Interviewer: The target is a cytochrome c domain-containing protein from a Deltaproteobacteria bacterium: MRQIFHWPVMGGIGLLIISTTVEMSIAAPVGLALYKKACKKCHGKLGEGKKSKADPSKFKYPPINQLSEENLGKAINKYREMWQRQTFNKTEKKMAKPSGKLSDEDIKALVAFITSKLKKNE

The starting binder is a nanobody: QVQLVESGGGLVQAGGSLRLSCAASGSISSMRQVGWYRQAPGKQRELVAVIMMAGATNYADSVEGRSTISSDNAKNTVYLQLSSLKPEDTAVYYCNAAVPPNPNSDDEYDYWGQGTQVTVSS

Modelled complex:
């Protein structure tokens, strides 16, 4: 515990609490939380997708851990727009519904999480 | 009712390259998956590569690192670029599309092209 009277700090050491610079990331990984809630069940813990049981050469849900930041963002935004306009078929609905309530900030956080933490080696 | 027409097959020397094309009669952006399969004499048909929404791809181990699948949605065409070709790549190559029978179906129907022969000589 530091003594409060020996600092080369501002004149008039007041009654103010001097913040220690314990760097805690107060930005919880919003992207991780969104991913777990909206994406993980279908696209997997690592964004690896899910193969079809009927035909393992095909995917039931595609891998997303190899997409560029730009393509991933465009795709999520496209599905969000489909939901907002109600212009989707049954297949598209599977992505439109979880995308539809995402804010711009949510999409940015999701994209950053997927591409930085889940990205498959090139 | 979707028709798929493969082209670009032929005779190529080992170590060479070839680009296969699959032209679809319908919009490939509405297809869940478009892929290339091949069948060598006396063997079962096997996956080569598949392209999915937003450009997600998957490759068989036997061609990974020396093949690239891509799409041109404006031309309704999917391409397979094969390089470093080996005699073992000799096969009939088939295009496949997994398409819902109508926009609101959970089911998929597989459409197959007639195939294009690739022959790799020593």
């Amino acid at each position: 515990m530091r003594q409060i009277f020996h600092w080369p700090v501002m004149g008039g050491i007041g009654l103010l609490i001097i913040s220690t610079t314990v760097e805690m990331s107060i930005a919880a990984p919003v992207g991780l939380a969104l991913y777990k809630k909206a994406c993980k069940k279908c696209h997997g813990k690592l964004g690896e997708g899910k193969k079809s049981k009927a035909d393992p050469s095909k995917f039931k849900y595609p891998p997303i851990n190899q997409l560029s930041e730009e393509n991933l963002g465009k795709a999520i935004n496209k599905y969000r727009e489909m939901w907002q306009r109600q212009t989707f078929n049954k297949t598209e609905k599977k992505m439109a519904k979880p995308s539809g309530k995402l804010s711009d900030e949510d999409i940015k956080a999701l994209v950053a999480f997927i591409t930085s933490k889940l990205k498959k080696n090139e | 009712q979707v028709q798929l027409v493969e082209s670009g097959g032929g005779l190529v020397q080992a170590g060479g390259s070839l680009r296969l094309s699959c032209a679809a009669s319908g919009s490939i952006s509405s297809m869940r998956q478009v892929g290339w399969y091949r069948q060598a004499p006396g063997k079962q048909r096997e996956l080569v590569a598949v392209i999915m929404m937003a450009g997600a791809t998957n490759y068989a181990d036997s061609v990974e690192g020396r093949s690239t699948i891509s799409s041109d949605n404006a031309k309704n065409t999917v391409y397979l670029q094969l390089s470093s070709l080996k005699p073992e790549d000799t096969a009939v190559y088939y295009c496949n599309a997994a398409v819902p029978p109508n926009p609101n179906s959970d089911d998929e129907y597989d459409y197959w092209g007639q195939g294009t022969q690739v022959t790799v000589s020593s």

Where do they meet?

Designer: Numbering sequentially along each chain, the nanobody's Q33, Y37, N96 and D110 surround target K58, in a loop. CDR2 lies against target F59, P62, P63 and Q66, beside a helix, while CDR3 reaches target N89 and K90. Every structure and effect here comes from a computer prediction, not a measurement.

Interviewer: What do the nanobody substitutions A56->Y and T57->S do to the interaction?

Designer: They are predicted to loosen it greatly. In CDR2, A56 rests against target P63 and T57 hydrogen-bonds to target Q66. The candidate has no reliable bound structure, so crowding by tyrosine is only a guess.

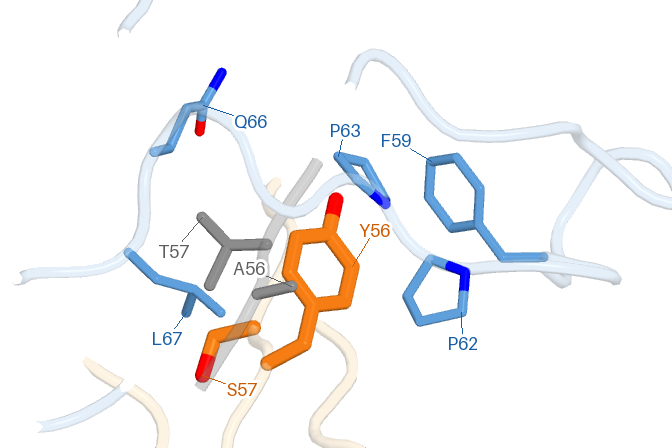
A56->Y and T57->S near target P63 and Q66, with old side chains gray, new ones orange and target residues blue. In every panel, a dashed line is a polar contact in that particular model; the description keeps to bonds found in a majority of the models.

Interviewer: Up, down or flat: how do A54->F and N104->R affect binding?

Designer: Up, by prediction, and this becomes the incumbent. In CDR2, alanine only grazes the target, whereas phenylalanine lies against A75, K78 and Y79 on the target helix. Position 104, in CDR3, makes little contact either way. Covering nonpolar surface with the ring is the likelier cause, though the substitutions aren't separated.

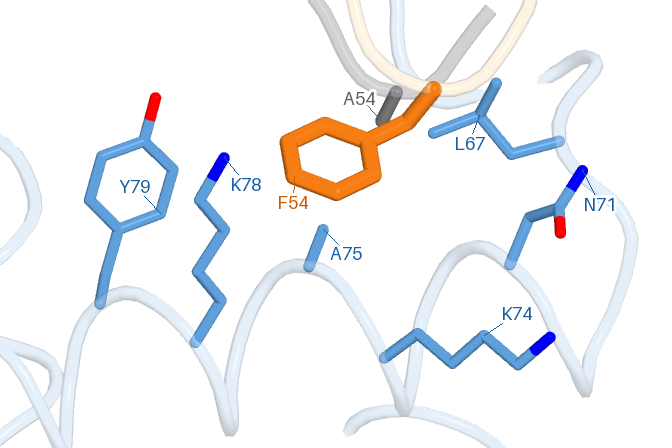
A54->F beside target A75, K78 and Y79.

Interviewer: Can R32->M with F54->G out-bind the incumbent?

Designer: No, it is predicted to fall far short, with no dependable placement. Glycine removes the ring from the target helix and makes CDR2 more flexible. R32, in CDR1, only skims target F59 and K60, but its loss may also contribute.

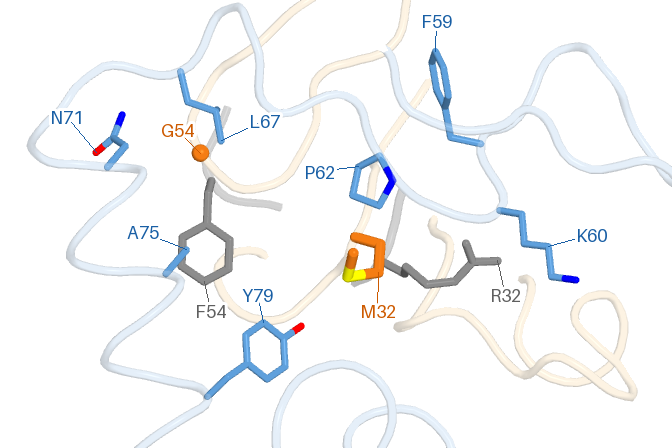
F54->G and R32->M with target F59, K60, A75 and Y79.

Interviewer: What do Q33->E and D106->T do?

Designer: They loosen the modelled interaction sharply. Q33, in CDR1, touches target K58 and hydrogen-bonds to the backbone of target F59; D106, in CDR3, bonds to the backbone of target K90. Glutamate lacks glutamine's hydrogen-bond donor, which may matter, but there is no trustworthy complex to inspect.

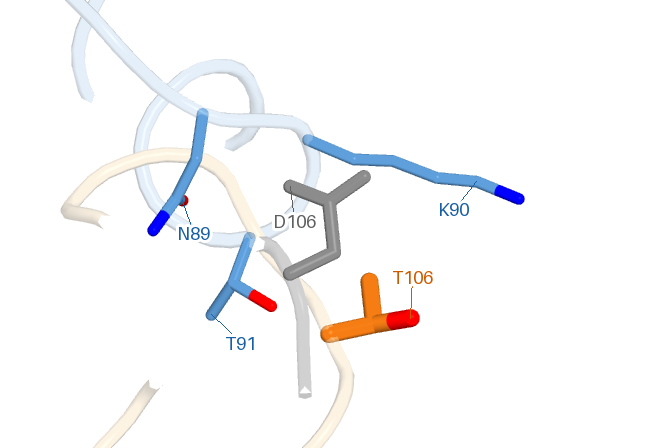
D106->T laid onto the incumbent's pose, near target N89, K90 and T91.

Interviewer: Which way does binding go with A56->S and N58->M?

Designer: Far down, as computed. In CDR2, serine adds a hydrogen bond to the backbone of target P63, and methionine extends the contact with target F59 to K51 and S57. Meanwhile, binder Q33 and N96 lose their hydrogen bonds to the target loop, which may outweigh those gains.

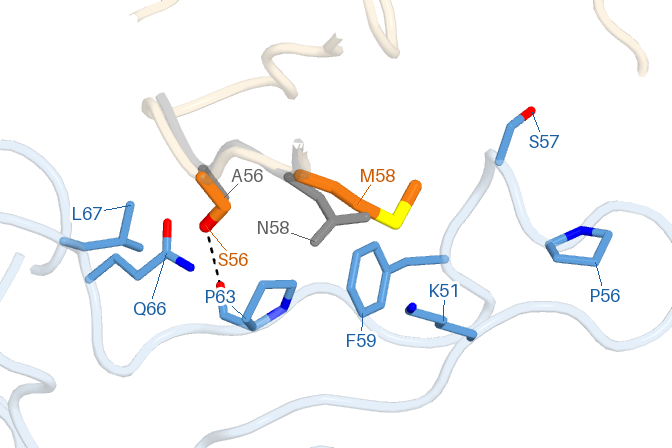
N58->M and A56->S near target K51, S57, F59 and P63.

Interviewer: Can M52->R with T57->K beat the incumbent?

Designer: No, its predicted binding is far weaker, and its position uncertain. In CDR2, M52 nestles against target F59, P62 and P63, while T57 bonds to target Q66. Positive charges plausibly suit neither that nonpolar patch nor a site so rich in lysine.

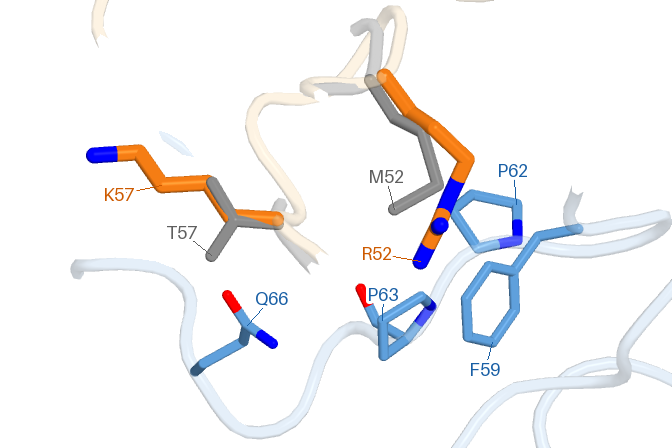
M52->R and T57->K laid onto the incumbent's pose, by target F59, P62, P63 and Q66.

Interviewer: What happens with F54->W and Y109->K?

Designer: Nothing notable; the predicted interaction holds and the incumbent stays. Tryptophan keeps target A75 and K78, trades Y79 for K74, and bonds through its backbone to target N71. The helix seems to accept either aromatic. Position 109, in CDR3, has no lasting contact before or after.

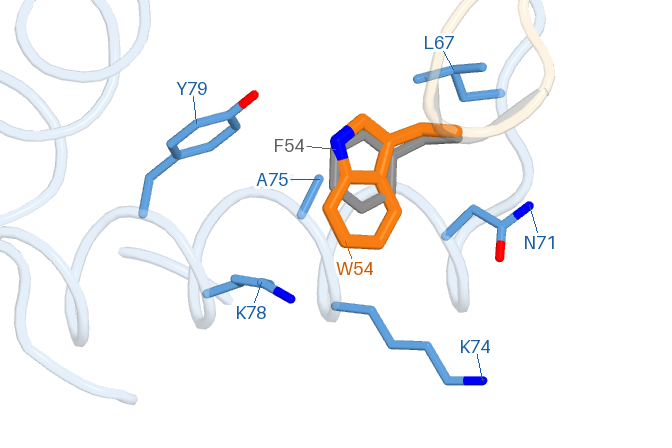
F54->W beside target N71, K74, A75, K78 and Y79.

Interviewer: Up, down or flat for T57->G with D110->E?

Designer: Steeply down in the prediction, with no credible bound arrangement. Glycine removes a side chain that bonds to target Q66. D110, in CDR3, forms a salt bridge with target K58; glutamate keeps the charge but may be too long. Either could be responsible.

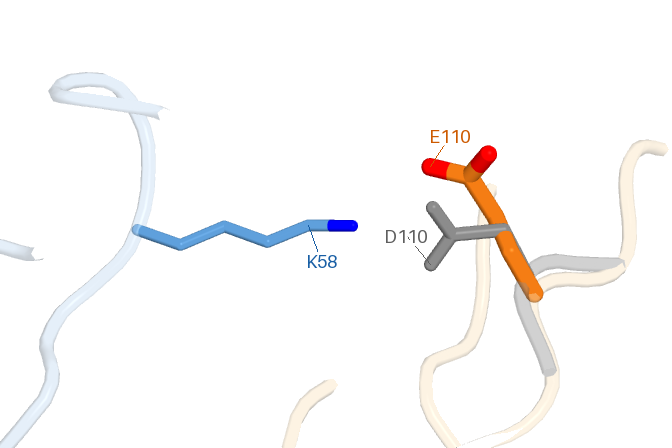
D110->E laid onto the incumbent's pose, near target K58.

Interviewer: Can M53->E with F54->L out-bind the incumbent?

Designer: No, it is expected to fall short. Leucine touches target L67 and A75 but misses K78 and Y79, suggesting that it covers the helix less well than a ring. Position 53 stays at the margin, though its new charge may also count.

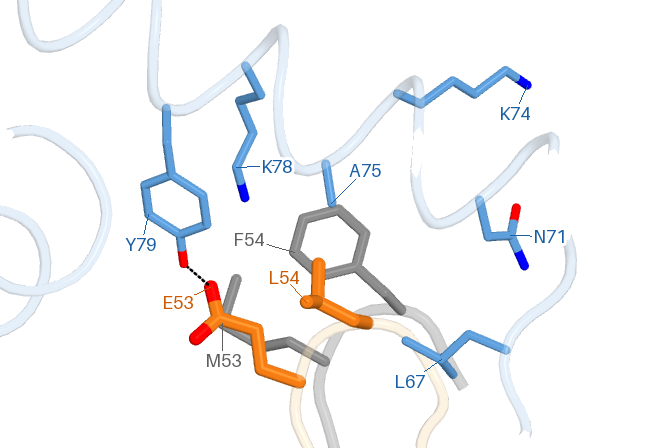
F54->L and M53->E near target L67, A75, K78 and Y79.

Interviewer: What do G55->N and D106->Y do to the interaction?

Designer: They loosen it, as modelled. Tyrosine lies against target K90 and K94 but gives up aspartate's hydrogen bond to the K90 backbone, along with a negative charge suited to lysines. Position 55, in CDR2, makes only glancing contact either way, though the loop may prefer glycine's flexibility.

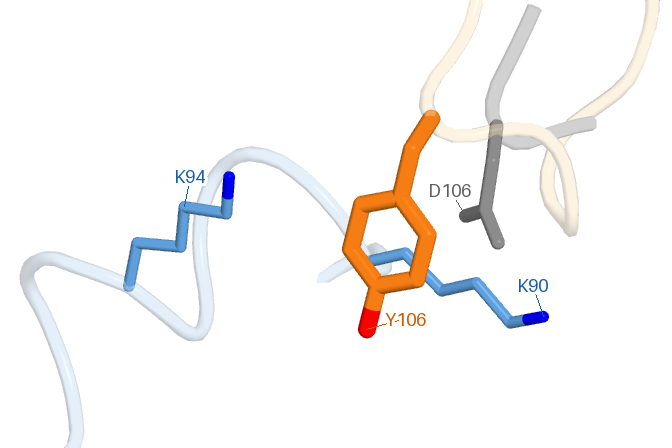
D106->Y near target K90 and K94, with the old binder laid onto the new pose.

Interviewer: Which way does binding move with N58->H and N102->G?

Designer: Up, in the prediction, making this the incumbent. Asparagine 58 touches target F59; histidine keeps that contact and also leans on target K51 and hydrogen-bonds to it. G102, in CDR3, merely brushes target N89, where asparagine had no steady contact. Binder D106 exchanges its bond to the backbone of target K90 for a salt bridge. A ring that can accept a hydrogen bond seems apt here, but glycine may help CDR3 settle too.

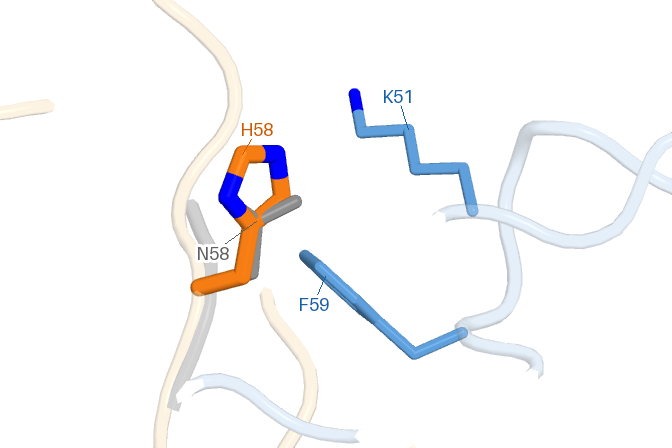
N58->H beside target K51 and F59.

Interviewer: Can M53->P with P103->Y beat that?

Designer: No, it is a predicted tie, so the incumbent stays. In CDR3, P103 has no steady contact, whereas tyrosine meets target T91 and K94 and bonds to the backbone of target K60. Position 53 loses its faint contact. The binder shifts, and its Q33 and H58 stop pressing on target K58 and K51, so gains and losses may cancel.

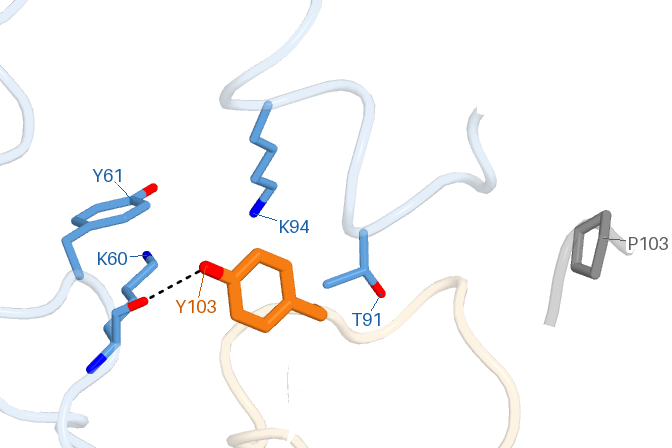
P103->Y near target K60, T91 and K94, with the old binder laid onto the new pose.

Interviewer: What do P101->Y and P103->Y do together?

Designer: Little; computed binding holds level, and neither is kept. Y103 now lies against target F88 and N89 and bonds backbone to backbone with target K90. Position 101 loses its light touch on target N89 and T91. The added contacts bring no evident benefit.

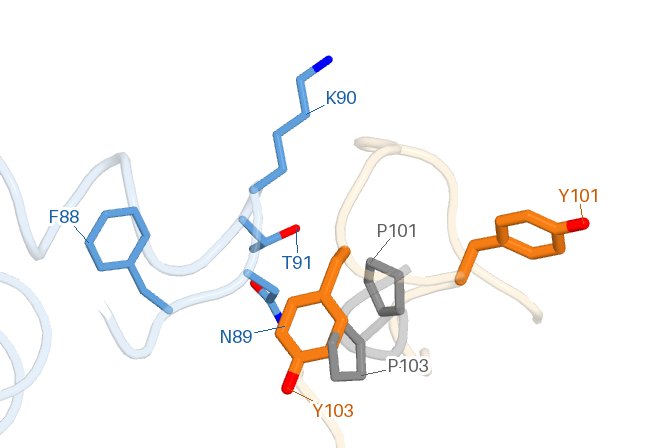
P103->Y and P101->Y with target F88, N89, K90 and T91.

Interviewer: Up, down or flat for R32->V with P103->Y?

Designer: Down, as predicted. Valine loses arginine's hydrogen bond to the backbone of target F59. Y103 reaches target T91 and K94, but the binder shifts and its D110 loses the salt bridge to target K58. Since the other Y103 candidates tie, suspicion falls on valine, without proof.

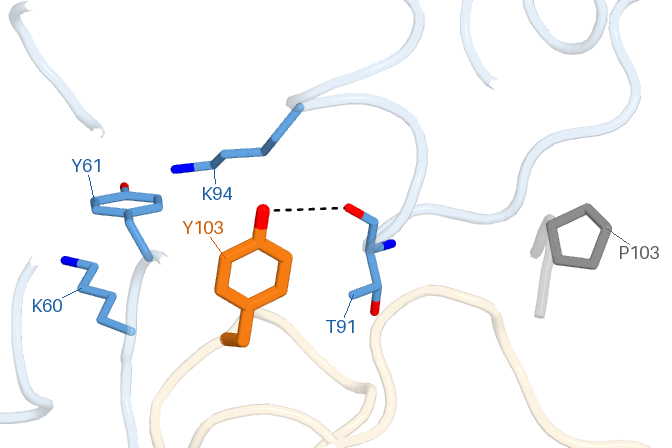
P103->Y by target K60, Y61, T91 and K94, with the old binder laid onto the new pose.

Interviewer: Can A56->I with P101->Y out-bind the incumbent?

Designer: No, its modelled binding is weaker. Isoleucine spreads from target P63 to P62 and L67, but neighboring binder T57 loses a hydrogen bond to target Q66. Y101 again finds no steady partner. Extra bulk at 56 may disturb how CDR2 sits.

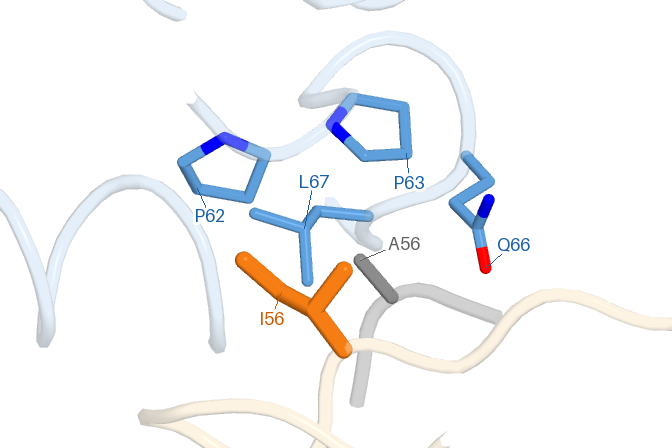
A56->I near target P62, P63, Q66 and L67.

Interviewer: What do H58->Q and D110->F do?

Designer: They are predicted to loosen the interaction severely, leaving no reliable complex. Glutamine removes the ring lying against target K51 and F59, and phenylalanine cannot form aspartate's salt bridge with target K58. Both losses could matter.

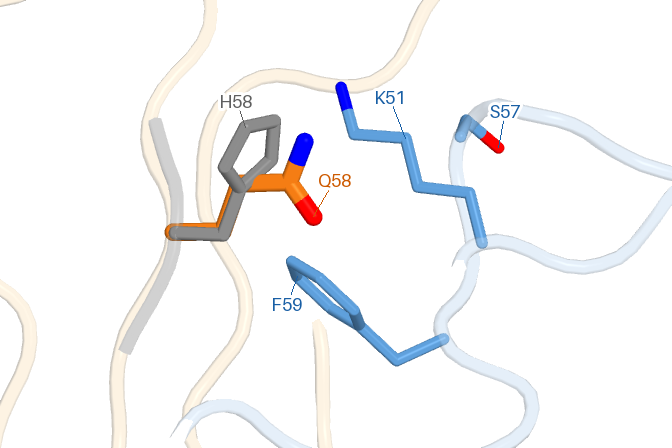
H58->Q beside target K51, S57 and F59.

Interviewer: Which way does binding go with A56->M and T57->A?

Designer: Far down, as computed. Methionine leaves target P63 for L67 and A75, and position 57 loses its hydrogen bonds to target Q66. The binder shifts, costing its Q33 and Y37 contacts with the target loop. That suggests this stretch of CDR2 helps position the wider interface.

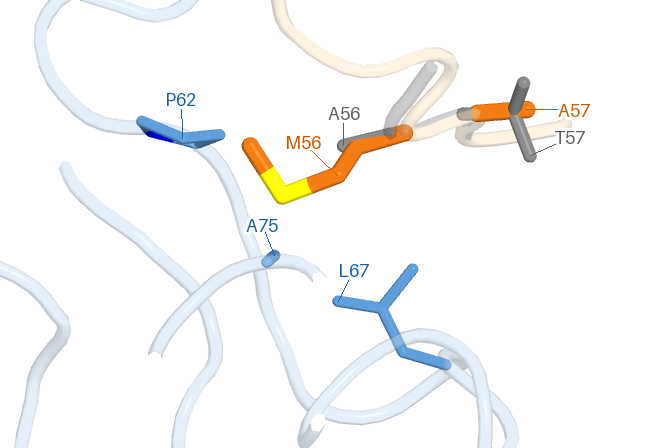
A56->M and T57->A near target P62, L67 and A75, with the old binder laid onto the new pose.

Interviewer: Which design comes out best overall?

Designer: The one carrying A54->F, N58->H, N102->G and N104->R, with a confidently modelled interface and better predicted binding than the start: QVQLVESGGGLVQAGGSLRLSCAASGSISSMRQVGWYRQAPGKQRELVAVIMMFGATHYADSVEGRSTISSDNAKNTVYLQLSSLKPEDTAVYYCNAAVPPGPRSDDEYDYWGQGTQVTVSS

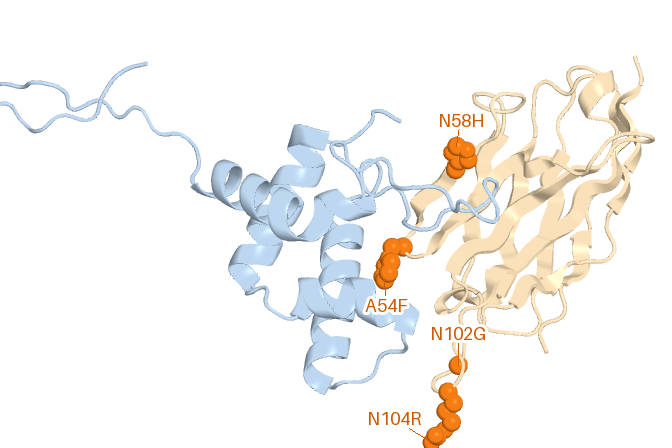
The whole final complex, with the target pale blue, the binder pale orange and side chains that differ from the start as orange spheres.

Interviewer: What does this target want from a binder?

Designer: The substitutions come in pairs, so preferences at single positions are inferences. The predictions favor an aromatic at binder 54 against the target helix, histidine at 58 beside target K51 and F59, and nonpolar M52 against target F59, P62 and P63. They favor keeping small A56 and threonine at 57, the partner of target Q66.

They also favor preserving the binder's polar contacts: R32 and Q33 with the backbone of target F59; Y37, N96 and acidic D110 with target K58; and acidic D106 with target K90. They weigh against bulk at 56, positive charges at 52 and 57 together, and new contacts gained at the expense of the network around target K58.